The target is translation initiation factor IF-3 from an unclassified Candidatus Peregrinibacteria organism.

Target sequence: MRVIGADGEQHGIMAKEKAIKMAEDAELDLAEVSPNSKPPVCKVMDYGKYQYHQKKVETKHRKMQKKTEIKGVRVGFKTGDHDMEVKRKQAQKFLEGGNSVKVSLIFRGREAMYKDLAKKKLQKFYEGLQEACTLDTPPKGQGNTLIMILTPNKS

Starting minibinder sequence: HPVIPLSLKEQAYLLEEWFLETVAYVDRRLEEHPAEVDDDRVDELIDMAMAKLDELDLVMMMPDTEENRQRAANIIAEAYDIIFELRSQ

Co-folded model of the target and the binder:
């Protein structure tokens, strides 16, 4: 199996028994992150801590969300106008189908220094869709991304 | 059995986390070793990975059938192949 370390380092391909021992020696778990890969991909991680955080996040989101499904659209800072239009049309289809849309802008390198320009790019994206949606969550930074959430005007 | 099986939701979450970590990693290599990394190839691989993540989101919204679970698992595997190539740049 192919092993990703807890810190994101690649440990290469090894026998299952060796991967299990590596996780045990680190006092961590071995989780199968991609069983259909050839060979299967596993990650060394603290699974209990991961589960605890995910349950806290899910509980808060469930109390705030009703029946709206969220569909993702991903763009880059350098995504050109033509490709942005393709993504906007896809987002429009999701919104017209009654789905919320999470728009993620992924930064490369020093692009993260230009957050204001990236926010304007996402604001322009929303303005092209404002007939179909409302801006539920304005662009906010999360790691190397900006995330904006659009809610359809009809449920 | 010491290997933890993950739900597709857990697999998808960890895949995106690994992708974002890999983008940060490759960008650091590009800053430190610009002659060793082909930035155009990196951009292409990132676009390919984003397309797989978008495809995965769509499949995971489909009815929960064995066929659709298998489709999602195959998309995850394809995304890992792309992200491993990205990390080798």
């Amino acid at each position: 199996m192919r092993v990703i370390g807890a810190d994101g380092e690649q440990h290469g391909i090894m026998a299952k028994e060796k991967a299990i021992k590596m996780a045990e020696d680190a006092e961590l778990d071995l989780a199968e992150v991609s069983p259909n890969s050839k060979p299967p991909v596993c990650k060394v991680m603290d699974y209990g801590k991961y589960q605890y955080h995910q349950k806290k996040v899910e509980t808060k989101h469930r109390k705030m969300q009703k029946k709206t499904e969220i569909k993702g659209v991903r763009v880059g800072f350098k995504t050109g106008d033509h490709d942005m239009e393709v993504k906007r049309k896809q987002a429009q289809k999701f919104l017209e189908g009654g789905n919320s849309v999470k728009v993620s802008l992924i930064f490369r390198g020093r692009e993260a220094m230009y957050k204001d320009l990236a926010k304007k790019k996402l604001q322009k994206f929303y303005e092209g869709l404002q007939e179909a949606c409302t801006l539920d969550t304005p662009p906010k930074g999360q790691g190397n991304t900006l995330i904006m959430i659009l809610t359809p005007n009809k449920s | 059995h010491p290997v933890i099986p993950l739900s597709l939701k857990e697999q998808a979450y960890l895949l995106e986390e690994w992708f974002l970590e890999t983008v940060a990693y490759v960008d650091r290599r590009l800053e430190e070793h610009p002659a060793e990394v082909d930035d155009d190839r990196v951009d292409e691989l990132i676009d390919m990975a984003m397309a797989k993540l978008d495809e995965l989101d769509l499949v995971m919204m489909m009815p929960d059938t064995e066929e659709n679970r298998q489709r999602a698992a195959n998309i995850i595997a394809e995304a890992y192949d792309i992200i491993f190539e990205l990390r080798s740049q």

Every structure and binding outcome described here comes from computation rather than experiment.

## Variant 1: W18Y and F84L

For the W18Y/F84L variant, we would expect binding on par with the starting design's. Y18 keeps tryptophan's contacts with target I4 and G8, loses Q10, and hydrogen-bonds to the G8 backbone. In helix 3, the smaller L84 retains target Q10 but gives up R2, I4 and V41. A gain may be offsetting a loss. The starting sequence remains the working design.

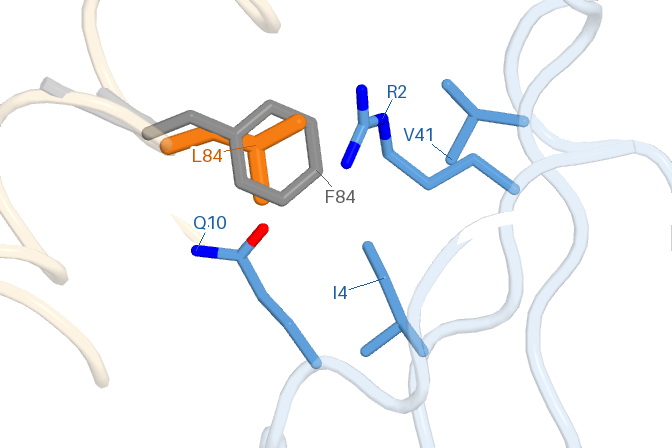
F84L beside target R2, I4, Q10 and V41, with the old side chain gray, the new one orange and target residues blue. In every panel, a dashed line is a polar contact in that particular model; a bond that most other predictions lack is treated as absent in the text.

## Variant 2: I4L and V23E

Introduced into this binder, I4L and V23E are a predicted setback for binding. Loop residue L4 preserves isoleucine's contacts, including backbone hydrogen bonds to target L30 and E32. In helix 1, E23 gains a hydrogen bond to target N144, but binder F19 and L20 lose target I106, and L20 also loses T145. The new polar bond may not repay the lost packing.

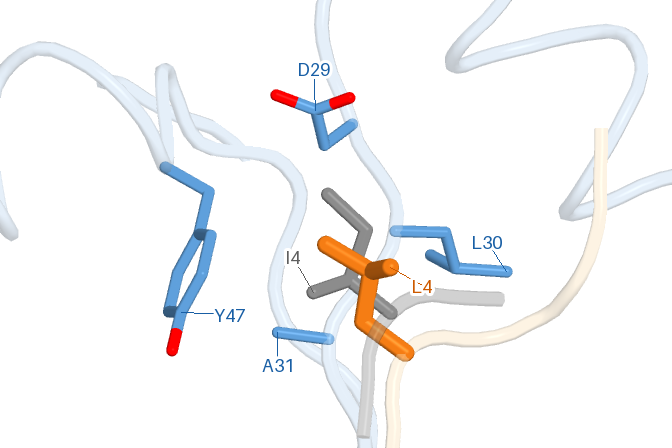
I4L with target D29, L30, A31 and Y47.

## Variant 3: L58E

The L58E variant shows essentially unchanged predicted binding. Leucine in helix 2 rests against target F94, whereas glutamate only grazes F94 and Q90, and binder M50 picks up target V75. The leucine contact appears dispensable, but the substitution is not kept.

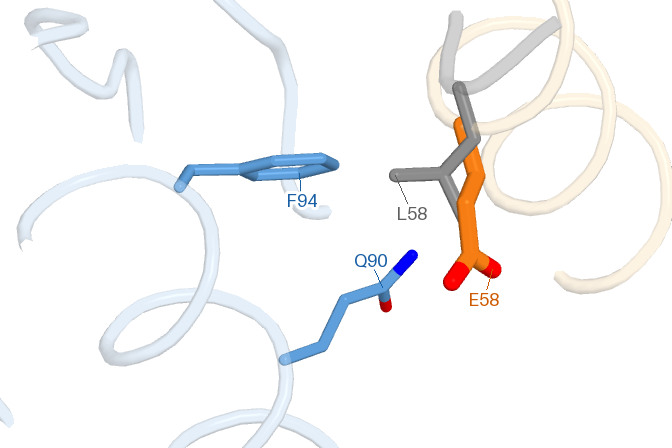
L58E with target Q90 and F94.

## Variant 4: D57Q

Against the target, D57Q is predicted to make a better binder. This helix 2 position trades a salt bridge with target R74 for contact with K71 and a hydrogen bond to the G72 backbone. Binder E16 and D54 still pair with R74, so the aspartate's charge may be redundant. Elsewhere, binder Q70 gains a hydrogen bond to target N36, while binder Y13 leaves target Q54. D57Q enters the working design.

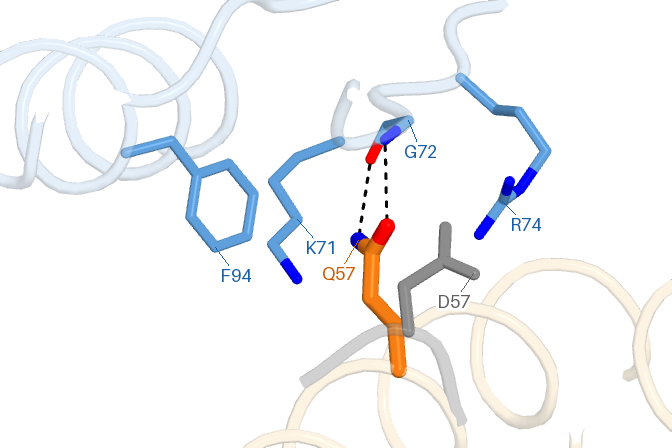
D57Q with target K71, G72, R74 and F94.

## Variant 5: I46M

The I46M variant comes down to this: its modelled binding is weaker. Both side chains lie against target R108 from helix 2, and binder L20 loses target T145. Flexible methionine may fit less well than branched isoleucine, though the contacts explain little.

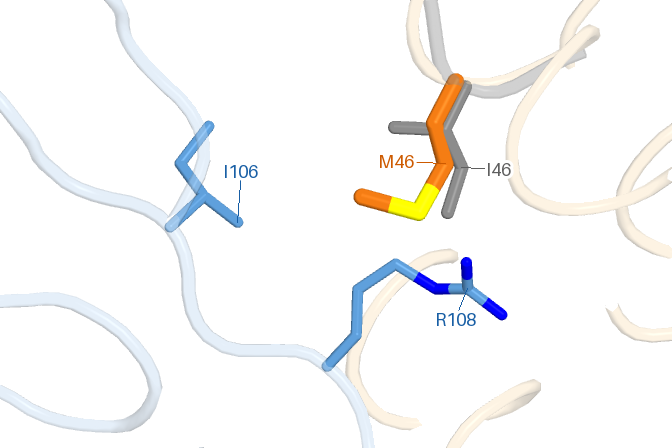
I46M with target I106 and R108.

## Variant 6: Q57D and Q70D

For the Q57D/Q70D variant, we would expect weaker binding than the working design's. D57 regains the salt bridge to target R74 and still bonds to the G72 backbone, but loses K71. D70 keeps glutamine's hydrogen bond to target N36. The result fits a preference for glutamine at 57, perhaps through the K71 contact, although the added charge at 70 could contribute.

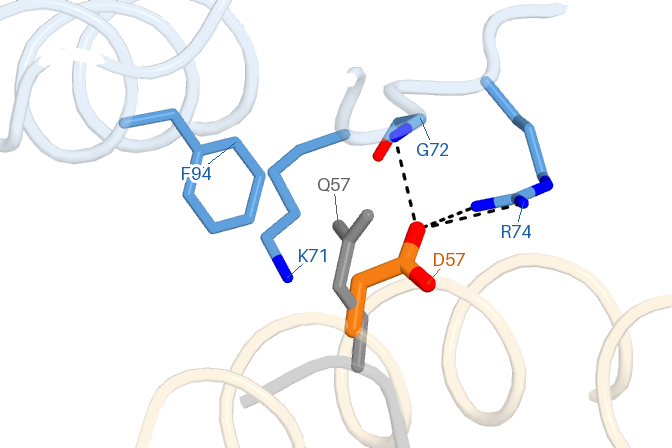
Q57D with target K71, G72, R74 and F94.

## Variant 7: L20K

Introduced into helix 1, L20K is a computed setback for binding. Lysine retains contact with target I106 and T145 and the backbone hydrogen bond to N144, while binder Q70 loses its bond to target N36. The unchanged local contacts may hide the cost of placing a charge against nonpolar I106.

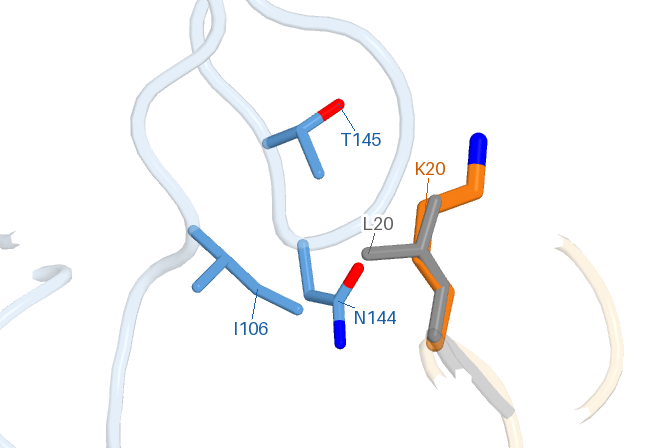
L20K with target I106, N144 and T145.

## Variant 8: D27Y and M61Q

The D27Y/M61Q variant shows reduced binding in the prediction. In helix 1, Y27 still covers target R108 and G109 but forfeits aspartate's salt bridge and hydrogen bond to them. Binder D47 replaces D39 as a partner of R108. In helix 2, Q61 merely brushes target K71 and F94, where methionine sits snugly. Either substitution could be responsible.

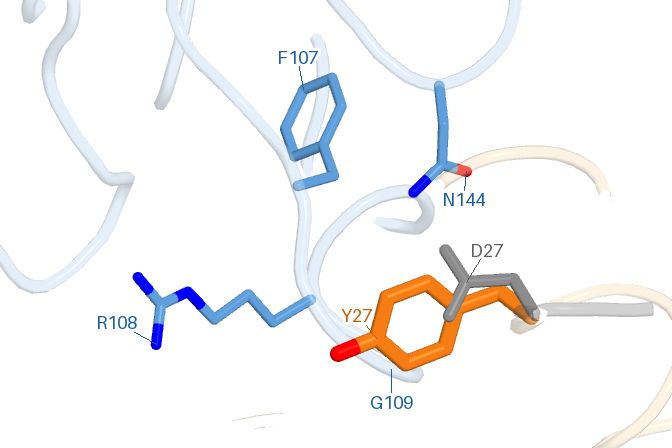
D27Y with target F107, R108, G109 and N144.

## Variant 9: W18Y and I76N

Against the target, W18Y with I76N makes for a better predicted binder. In the working design, W18 contacts only target I4, whereas Y18 also reaches G8 and hydrogen-bonds to its backbone. In helix 3, N76 replaces simple contact with target S34 by hydrogen bonds to S34 and the V33 backbone. Binder Y13 also regains target Q54, now with a hydrogen bond.

Both new side chains plausibly satisfy polar groups exposed on the target, and neither can be credited alone. Both join D57Q in the working design.

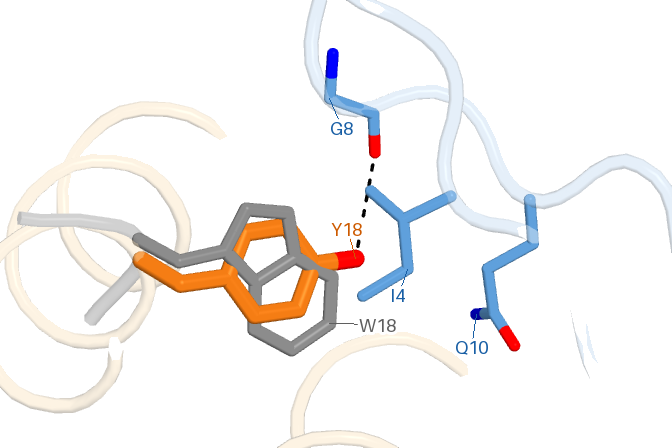
W18Y with target I4, G8 and Q10.

## Variant 10: M61Q

The verdict on M61Q alone is that predicted binding is far weaker. Methionine spans target K71 and F94, while glutamine keeps only K71. A polar amide is probably a poor replacement for a thioether beside an aromatic ring, which may also contribute to the outcome of variant 8.

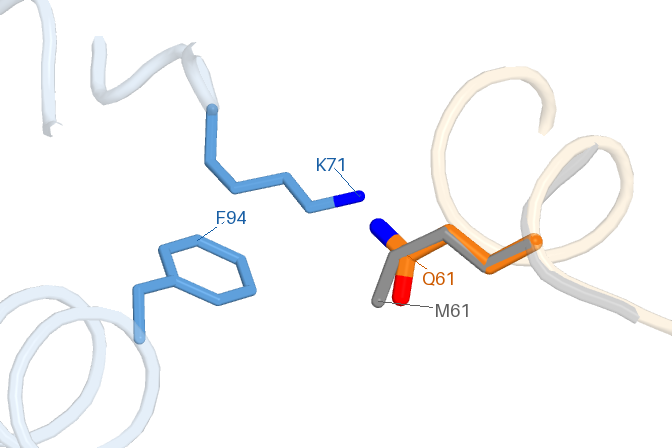
M61Q with target K71 and F94.

## Variant 11: L6Q

For the L6Q variant, we would expect binding to fall below the working design's. This loop leucine nestles among target A31, E32, V33 and Y47. Glutamine hydrogen-bonds to Y47 but loses E32 and V33. Binder E10 also loses target Y47, and binder I4 loses target A31, suggesting that the amide unsettles its neighbours.

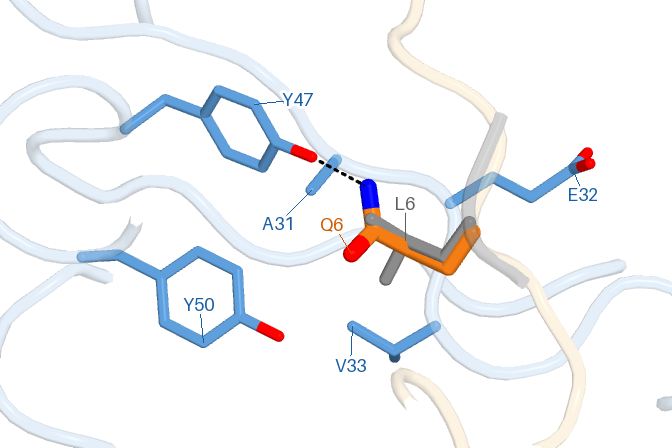
L6Q with target A31, E32, V33, Y47 and Y50.

## Variant 12: L14F and F19E

Introduced together into helix 1, L14F and F19E are a large predicted setback for binding. F14 keeps target V33 and M45 and adds K43, but its packing against Y50 gives way to a backbone hydrogen bond. E19 loses target I106 and finds no stable partner. Farther away, binder Y13, Q57 and N76 shed interactions. Extra bulk at 14 and charge at 19 are both plausible causes.

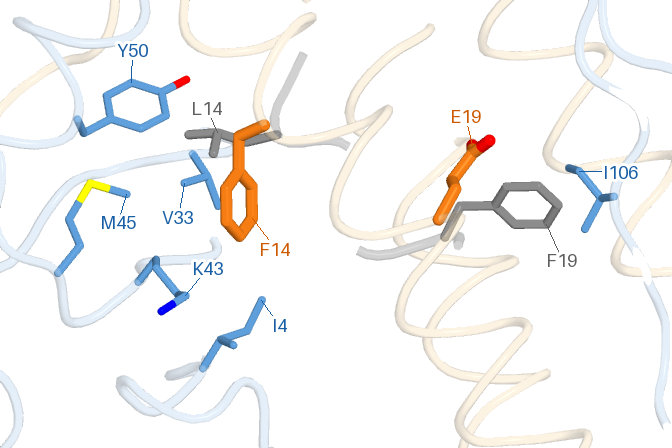
L14F and F19E with target I4, V33, K43, M45, Y50 and I106.

## Variant 13: H1W and L6I

The H1W/L6I variant shows reduced computed binding. The terminal W1 settles against target I20, which histidine scarcely reaches. I6 loses target A31, and binder Y13 loses its hydrogen bond to target Q54. Taken with L6Q, this suggests that leucine's shape matters as well as its hydrophobicity, though the effect of W1 is not isolated.

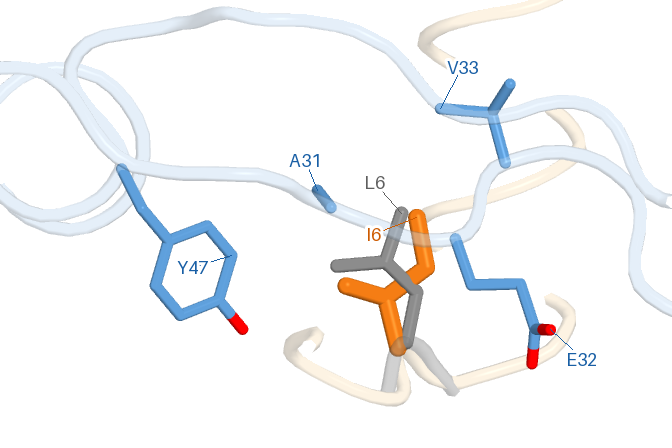
L6I with target A31, E32, V33 and Y47.

## Variant 14: Y18M and V23L

Against the target, Y18M with V23L is predicted to make a far worse binder. M18 holds target I4 but loses G8 and the hydrogen bond to it. L23 reaches target I106, while binder L20 loses I106, N144 and T145. As with V23E, a larger residue at 23 may displace L20, although the loss cannot be assigned to either substitution.

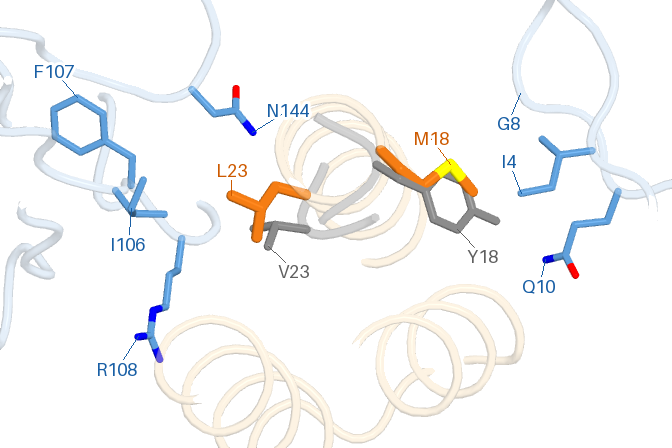
Y18M and V23L with target I4, G8, Q10, I106, F107, R108 and N144.

## Variant 15: Y18A

Put simply, the Y18A variant is expected to bind less well. Alanine makes no lasting contact with the target, and a new contact between binder R87 and target Q10 apparently does not compensate. This supports a role for tyrosine's reach to target I4 and G8.

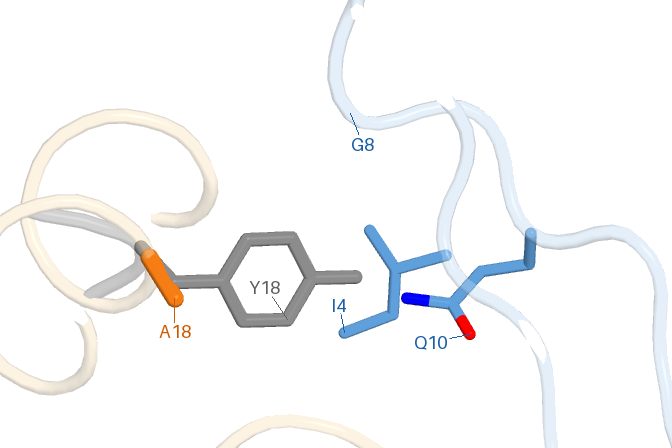
Y18A with target I4, G8 and Q10.

## Variant 16: L14A

For the L14A variant, we would expect much weaker binding than the working design's. Alanine keeps target V33 and gains a backbone hydrogen bond to Y50, but no longer fills the space against M45 and Y50. Binder Y13 also loses its bond to target Q54. Alongside variant 12, this suggests a hydrophobic site sized for leucine.

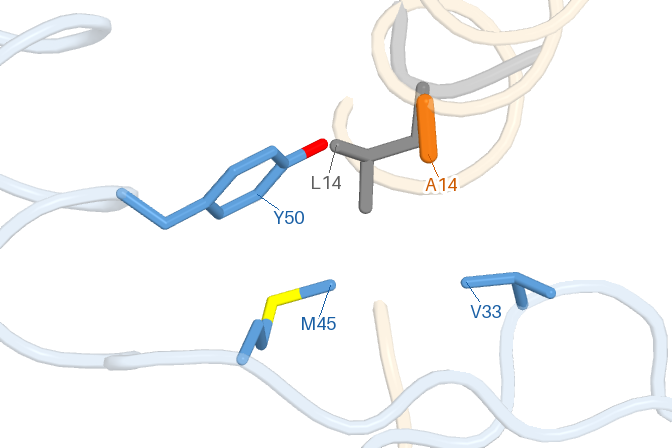
L14A with target V33, M45 and Y50.

## What the target wants from a binder

The best design is variant 9, which carries W18Y, D57Q and I76N and is predicted to bind far better than the starting design.

Final sequence: HPVIPLSLKEQAYLLEEYFLETVAYVDRRLEEHPAEVDDDRVDELIDMAMAKLDELQLVMMMPDTEENRQRAANINAEAYDIIFELRSQ

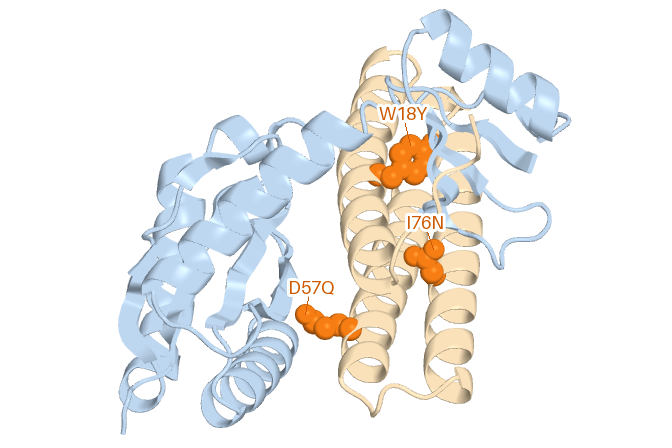
The final complex, with the target pale blue, the binder pale orange and the side chains changed by W18Y, D57Q and I76N as orange spheres.

The predictions favor well-fitted nonpolar side chains at the binder's anchor positions. The clearest are L14, against target V33, M45 and Y50, and M61, against target K71 and F94. They also favor keeping L6 by target A31 and Y47, L20 by target I106 and T145, and I46 by target R108.

Around these anchors, they favor neutral hydrogen-bonding side chains that reach the target's backbone: Y18 to target G8, Q57 to target G72, and N76 to target V33, the last tested only together with W18Y. The final model also retains backbone pairing from binder I4 to target L30 and E32, and acidic partners for target R74 (binder E16 and D54) and R108 (binder D27, D39 and D43).

The predictions disfavor shrinking binder L14 or Y18 and placing polar or charged groups at 6, 20 or 61. With less certainty, because the evidence comes from paired substitutions, they also disfavor enlarging L14 or V23, charging F19 and replacing D27. An added hydrogen bond tends not to help when it costs existing hydrophobic packing.